Substitutions in a nanobody against a FeoA domain protein

The target is a bacterial FeoA domain protein: MVPLTLIKPNRRCKVRASRGRHRHRNEALGFVPGEVLTIIQSDQGNLIVSLKDSRYALNKDQANSILVEDFDEHA

The starting nanobody, numbered sequentially rather than by an antibody scheme: QVQLQESGGGLVQAGGSLRLSCAASGGTLSSYNVGWFRQAPGKEREFVAASLEIIDSTYYADSVRGRFTISRDNAKNTVYLEMNSLKPEDTAVYYCAAQNANPLRFEGTKPYDFWGQGTQVTVSS

Structure prediction before any mutation:
Amino acid sequence: MVPLTLIKPNRRCKVRASRGRHRHRNEALGFVPGEVLTIIQSDQGNLIVSLKDSRYALNKDQANSILVEDFDEHA
Amino acid sequence: QVQLQESGGGLVQAGGSLRLSCAASGGTLSSYNVGWFRQAPGKEREFVAASLEIIDSTYYADSVRGRFTISRDNAKNTVYLEMNSLKPEDTAVYYCAAQNANPLRFEGTKPYDFWGQGTQVTVSS
Repeated sequence: MVPLTLIKPNRRCKVRASRGRHRHRNEALGFVPGEVLTIIQSDQGNLIVSLKDSRYALNKDQANSILVEDFDEHA
Repeated sequence: QVQLQESGGGLVQAGGSLRLSCAASGGTLSSYNVGWFRQAPGKEREFVAASLEIIDSTYYADSVRGRFTISRDNAKNTVYLEMNSLKPEDTAVYYCAAQNANPLRFEGTKPYDFWGQGTQVTVSS
């Protein structure tokens, strides 16, 4: 599993864990294990992501705190 | 504490342009995400564009992408919405809003703590 900052745009990924000081905040916002994210926009680790019909702005520190797995290996 | 005031609205013919301003007082916008929303009569406020300070980037609703540009002038404590190729369906009261907590959703109205009073934009054929 890898930090969310390493996922390319338009890729689906699944949340596995959160780490560090943002963990509880991320979980309260819905970034919990099993949730599927799509990266909408990426610039030097700063992200716009889609989760459940909503888009979120995450700076690289926040994005690095979310650990994911690549969901779609067949595409 | 931050107070927002929109200006620059008015009547314009279809295909025309306007620039809206959102000036802040009582605090600085340099640490805020700023969003533009609009509300046509009988409709809920809808997202138009955001200047996302937290990631130094912008995001636009699909209906305005390529026609509208959001920008900031931190020295004047002001955010702008430049609207080009205006259509009658762009007619609405335009509101600016600010949020300073992160990470946040930026397309819904609920996370925004500070709102302007709105400026009317009317696009005639």

All structures and outcomes described here are computed predictions, not experimental measurements.

1. What do I55H, A101Y and L104V do together? The variant ranks far worse than the starting design, which remains the parent sequence. In the parent, CDR2 residue Ile55 rests against target Asn46, Ile48, Ala57 and Asn59. In CDR3, Leu104 pairs its backbone with target Ala57, while Ala101 makes no steady contact. The variant cannot be placed reliably on the target, and no single substitution can be blamed.

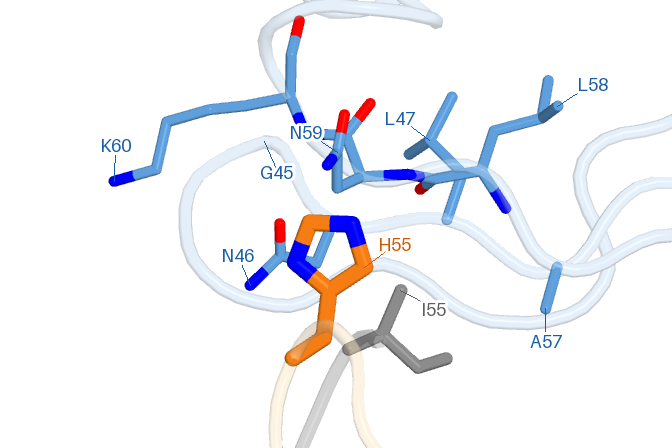
I55H laid onto the parent's pose near target Asn46, Ala57 and Asn59, with the old side chain gray, the new one orange and target residues blue. Only one of the repeated predictions is pictured each time, with dashes for its possible hydrogen bonds; the text goes by what most predictions agree on, which may be fewer bonds.

2. How does N102D fare? It is predicted to be about neutral and is not kept. Asn102 in CDR3 only grazes target Arg25 and Gln62, whereas aspartate forms a salt bridge with that arginine. The cost of stripping water from the charges may cancel their attraction.

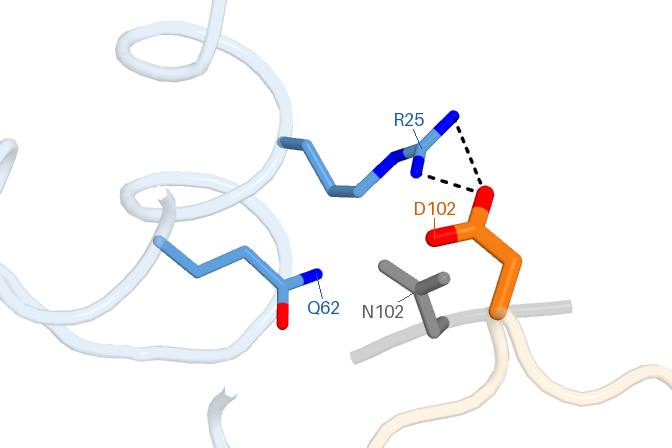
N102D beside target Arg25 and Gln62.

3. What is the effect of L104A? The variant is a far better predicted binder and becomes the parent sequence. Leucine and alanine make the same backbone hydrogen bond with target Ala57, so the contacts do not explain the gain. Possibly a small side chain fits more easily beside the paired backbones.

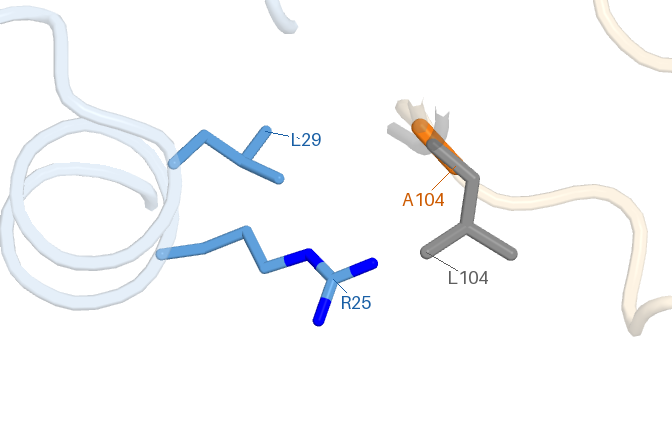
L104A with target Arg25 and Leu29.

4. What happens with S57Y? Predicted binding is greatly reduced, so serine stays. Ser57 in CDR2 hydrogen-bonds to target Gln41. Tyrosine instead lies against target Gln41 and Ile48, and binder Pro103 loses contact with target Leu58. A small polar group seems to suit the glutamine's amide better than a bulky ring does.

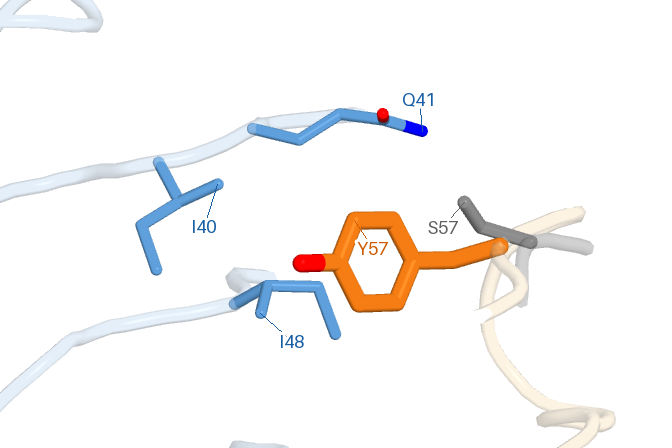
S57Y near target Ile40, Gln41 and Ile48, with the old binder laid onto the new pose.

5. How do D56G, A104S and F106I perform as a set? The variant ranks better, and all three substitutions enter the parent sequence. Ile106 keeps phenylalanine's contacts with target Ile48, Arg55, Tyr56 and Ala57 and adds a backbone hydrogen bond to Arg55, consistent with isoleucine's preference for extended strands. Binder Ser104 still pairs with target Ala57, binder position 56 has no steady contact either way, and binder Glu107 loses its salt bridge to target Arg55. The longer backbone pairing may help, but the credit cannot be divided.

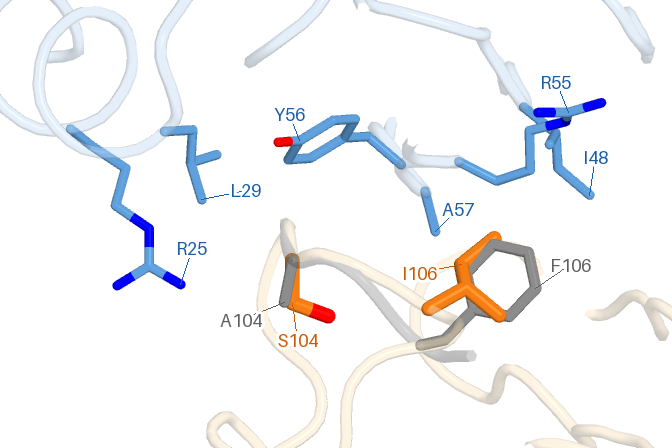
F106I and A104S with target Arg25, Ile48, Arg55, Tyr56 and Ala57.

6. What does E107T do? It is disfavored by the calculation, and the parent sequence stands. Both residues lean on target Arg55, and threonine adds a hydrogen bond to its backbone. Binder Leu52 gains contact with target Ile48, binder Asn102 gains a hydrogen bond to target Gln62, and binder Ile54 shifts from target Asn59 to Ala57. These mixed changes offer no clear reason for the decline.

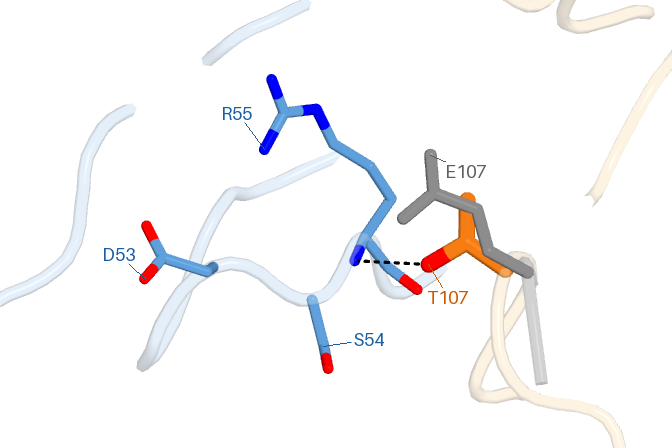
E107T beside target Asp53, Ser54 and Arg55.

7. What follows from combining I55L, Y59P and S104F? The variant is a poorer predicted binder and is dropped. Leu55 leaves target Ala57 and Asn59 for Ser42, Asp43 and Leu47. Binder Tyr59 lies against target Ile48 and Arg55 and hydrogen-bonds to the arginine, which proline only brushes. Phe104 keeps the backbone bond to target Ala57 and also presses against it. Among other shifts, binder Arg65 approaches the like-charged target Arg55. Lost tyrosine contacts and repulsion are plausible costs, though neither is isolated.

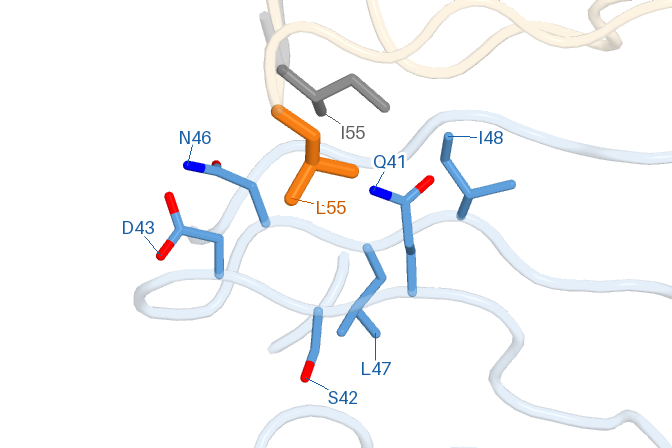
I55L near target Ser42, Asp43, Asn46, Leu47 and Ile48, with the old binder laid onto the new pose.

8. How does Y59T compare with the parent sequence? It ranks far worse and is not kept. With threonine in this CDR2 position, the nanobody has no dependable modelled placement. The short side chain probably cannot reproduce tyrosine's reach across target Ile48 and Arg55, despite also carrying a hydroxyl.

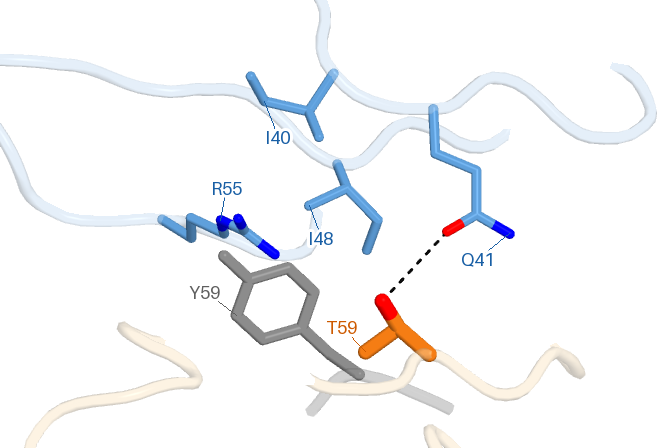
Y59T with target Ile40, Gln41, Ile48 and Arg55.

9. What comes of I54H? The substitution is predicted to be deleterious, so isoleucine stays. Ile54 in CDR2 sits against target Asn59, whereas histidine contacts target Ala57 and hydrogen-bonds to its backbone. Binder Pro103 also gains contact with target Arg25 and Leu29. These additions apparently do not repay the loss of a nonpolar side chain against Asn59.

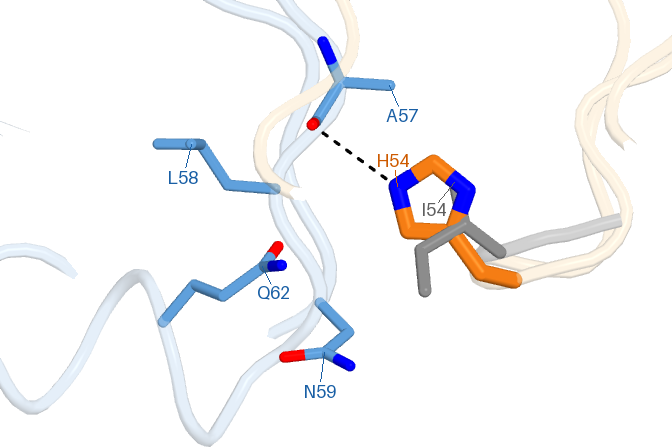
I54H among target Ala57, Leu58, Asn59 and Gln62.

10. Where does S104R rank? It ranks far worse than the parent sequence and is discarded. The backbone bond to target Ala57 survives, but the new arginine puts a positive charge near target Arg25. Repulsion is a likely cause, perhaps compounded by bulk at a position where alanine outranks leucine.

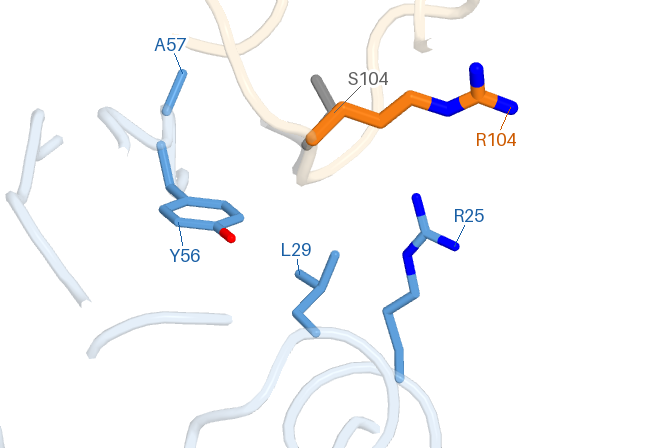
S104R with target Arg25, Leu29, Tyr56 and Ala57.

11. What does the calculation make of Y59A? The substitution is strongly disfavored, and tyrosine is retained. Alanine has neither the ring nor the hydroxyl with which tyrosine meets target Ile48 and Arg55, and no reliable binding arrangement emerges. Together with Y59T, this suggests that the tyrosine helps anchor the nanobody.

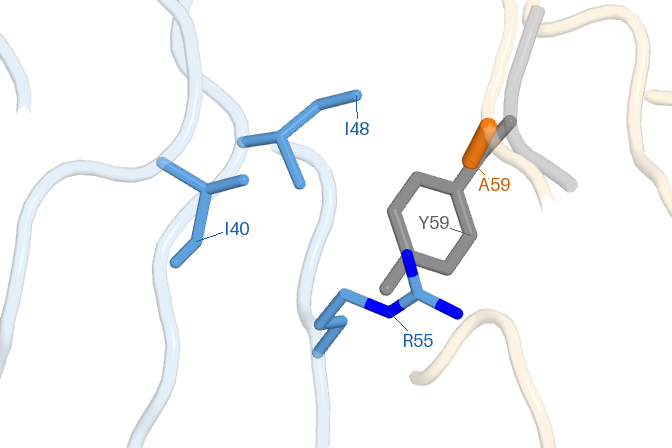
Y59A near target Ile40, Ile48 and Arg55.

12. How do L52I, T58V and Y59F fare together? Predicted binding is sharply reduced, and none is kept. Phe59 still lies against target Ile48 and Arg55 but lacks tyrosine's hydrogen bond. Binder Leu52 rests on target Ala57, which Ile52 only skims, and binder position 58 stays marginal. Binder Glu107 regains its salt bridge to target Arg55, while binder Ile55 loses target Asn59. The missing hydroxyl may matter, but so may the looser CDR2 packing.

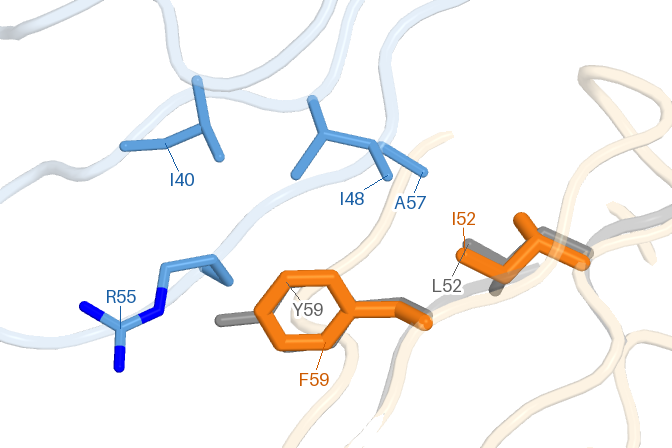
Y59F and L52I with target Ile40, Ile48, Arg55 and Ala57.

13. What happens when L29I accompanies E107T? The pair is predicted to be beneficial, and both join the parent sequence. Thr107 again adds a hydrogen bond to the backbone of target Arg55, while binder Ile55 loses target Ala57 and binder Ile106 loses target Tyr56. Since E107T alone ranks worse against the same parent, L29I makes the difference in this pairing. Yet binder position 29, in CDR1, has no steady target contact before or after, so its effect may be indirect, perhaps through loop shape.

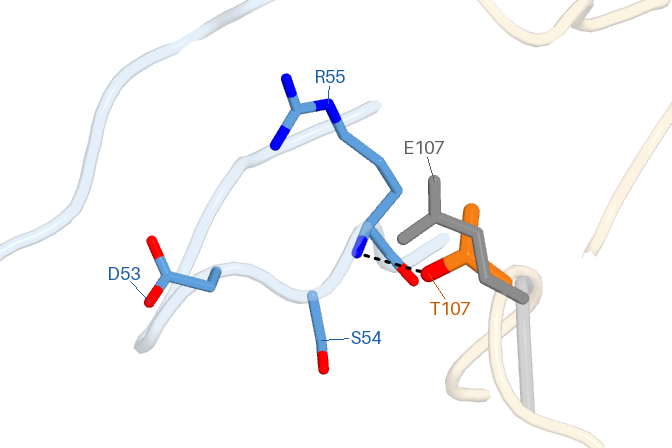
E107T with target Asp53, Ser54 and Arg55.

14. What is the result of S57G with S104T? The variant ranks worse, so both serines remain. Glycine gives up the hydrogen bond to target Gln41, Thr104 keeps the backbone pairing with target Ala57, and binder Ile55 loses contact with target Asn59. Either the missing bond or threonine's extra methyl could be responsible.

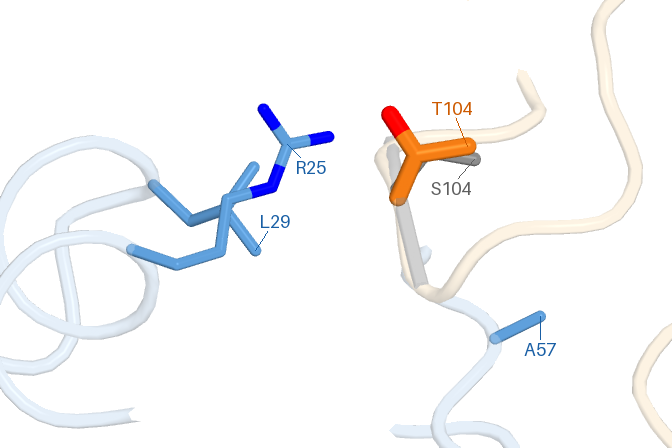
S104T near target Arg25, Leu29 and Ala57.

15. How does N102Q perform? Predicted binding is improved, and the variant becomes the parent sequence. Asparagine hardly reaches target Arg25, whereas glutamine, one methylene longer, settles against it. Binder Ser104 also gains a hydrogen bond to that arginine. Given the neutral N102D result, reach may matter more here than opposite charge.

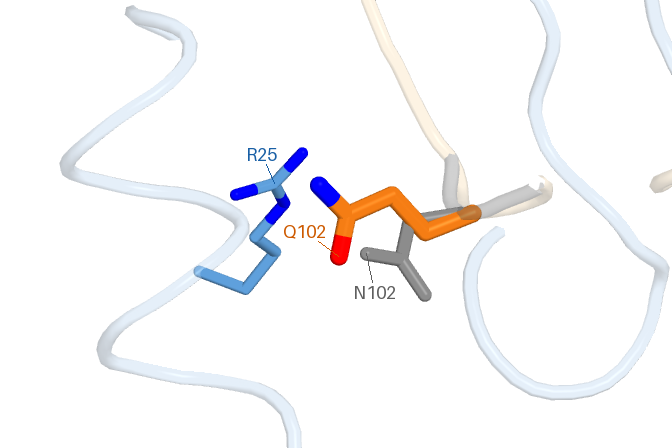
N102Q beside target Arg25.

16. What is the effect of I54N? The variant is a far poorer predicted binder and is not adopted. Asparagine trades isoleucine's contact with target Asn59 for a hydrogen bond to the backbone of target Ala57, while binder Ile55 gains contact with target Ala57 and Leu58. As with histidine, a polar bond seems a poor replacement for nonpolar packing here.

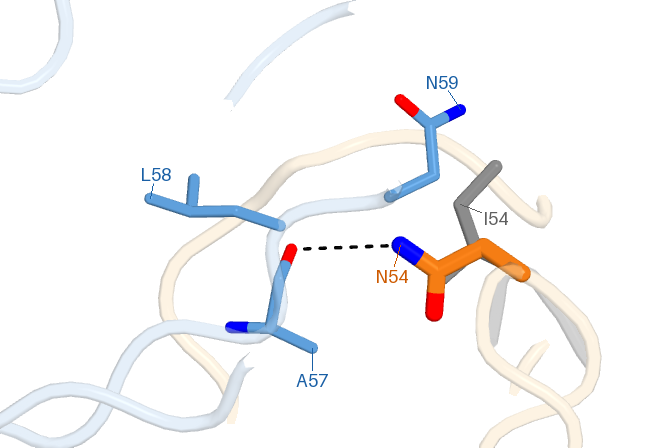
I54N with target Ala57, Leu58 and Asn59.

The best design overall is variant 15, which carries L29I, D56G, N102Q, L104S, F106I and E107T. It ranks far better than the starting nanobody, and its interface is predicted with confidence.

Its sequence is: QVQLQESGGGLVQAGGSLRLSCAASGGTISSYNVGWFRQAPGKEREFVAASLEIIGSTYYADSVRGRFTISRDNAKNTVYLEMNSLKPEDTAVYYCAAQNAQPSRITGTKPYDFWGQGTQVTVSS

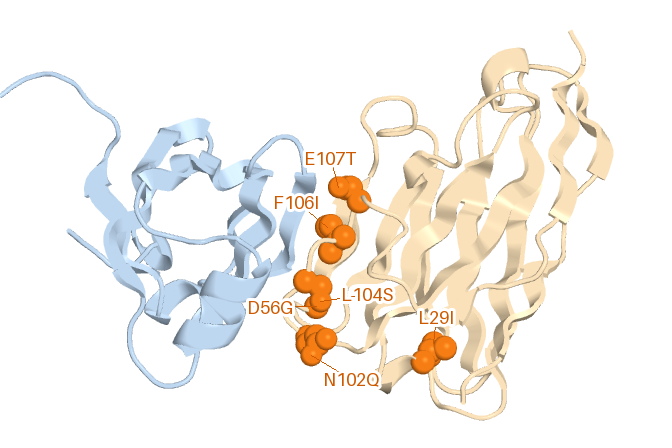
The whole final complex, with the target pale blue, the binder pale orange and side chains that differ from the start as orange spheres.

What does this target want from a binder? The predictions favor a CDR3 that pairs along the target strand at Arg55 and Ala57 through the backbones of binder residues 106 and 104. Position 104 does best with a small side chain, alanine or serine, and the best design has a branched, nonpolar isoleucine at 106. Around them, binder Gln102 reaches target Arg25, binder Pro103 meets target Leu58 and Gln62, and binder Arg105 lies along target Ser54 and Tyr56. The binder's Thr107 is favored only alongside its Ile29.

In CDR2, the predictions favor Tyr59, with its ring and hydroxyl, against target Ile48 and Arg55, and a small polar Ser57 facing target Gln41. The binder's aliphatic Leu52, Ile54 and Ile55 together cover target Asn46, Ile48 and Asn59.

The predictions disfavor bulk or positive charge at binder position 104, a large ring at 57, polar replacements at 54 and short side chains at 59. An added hydrogen bond or salt bridge does not by itself ensure a better predicted binder.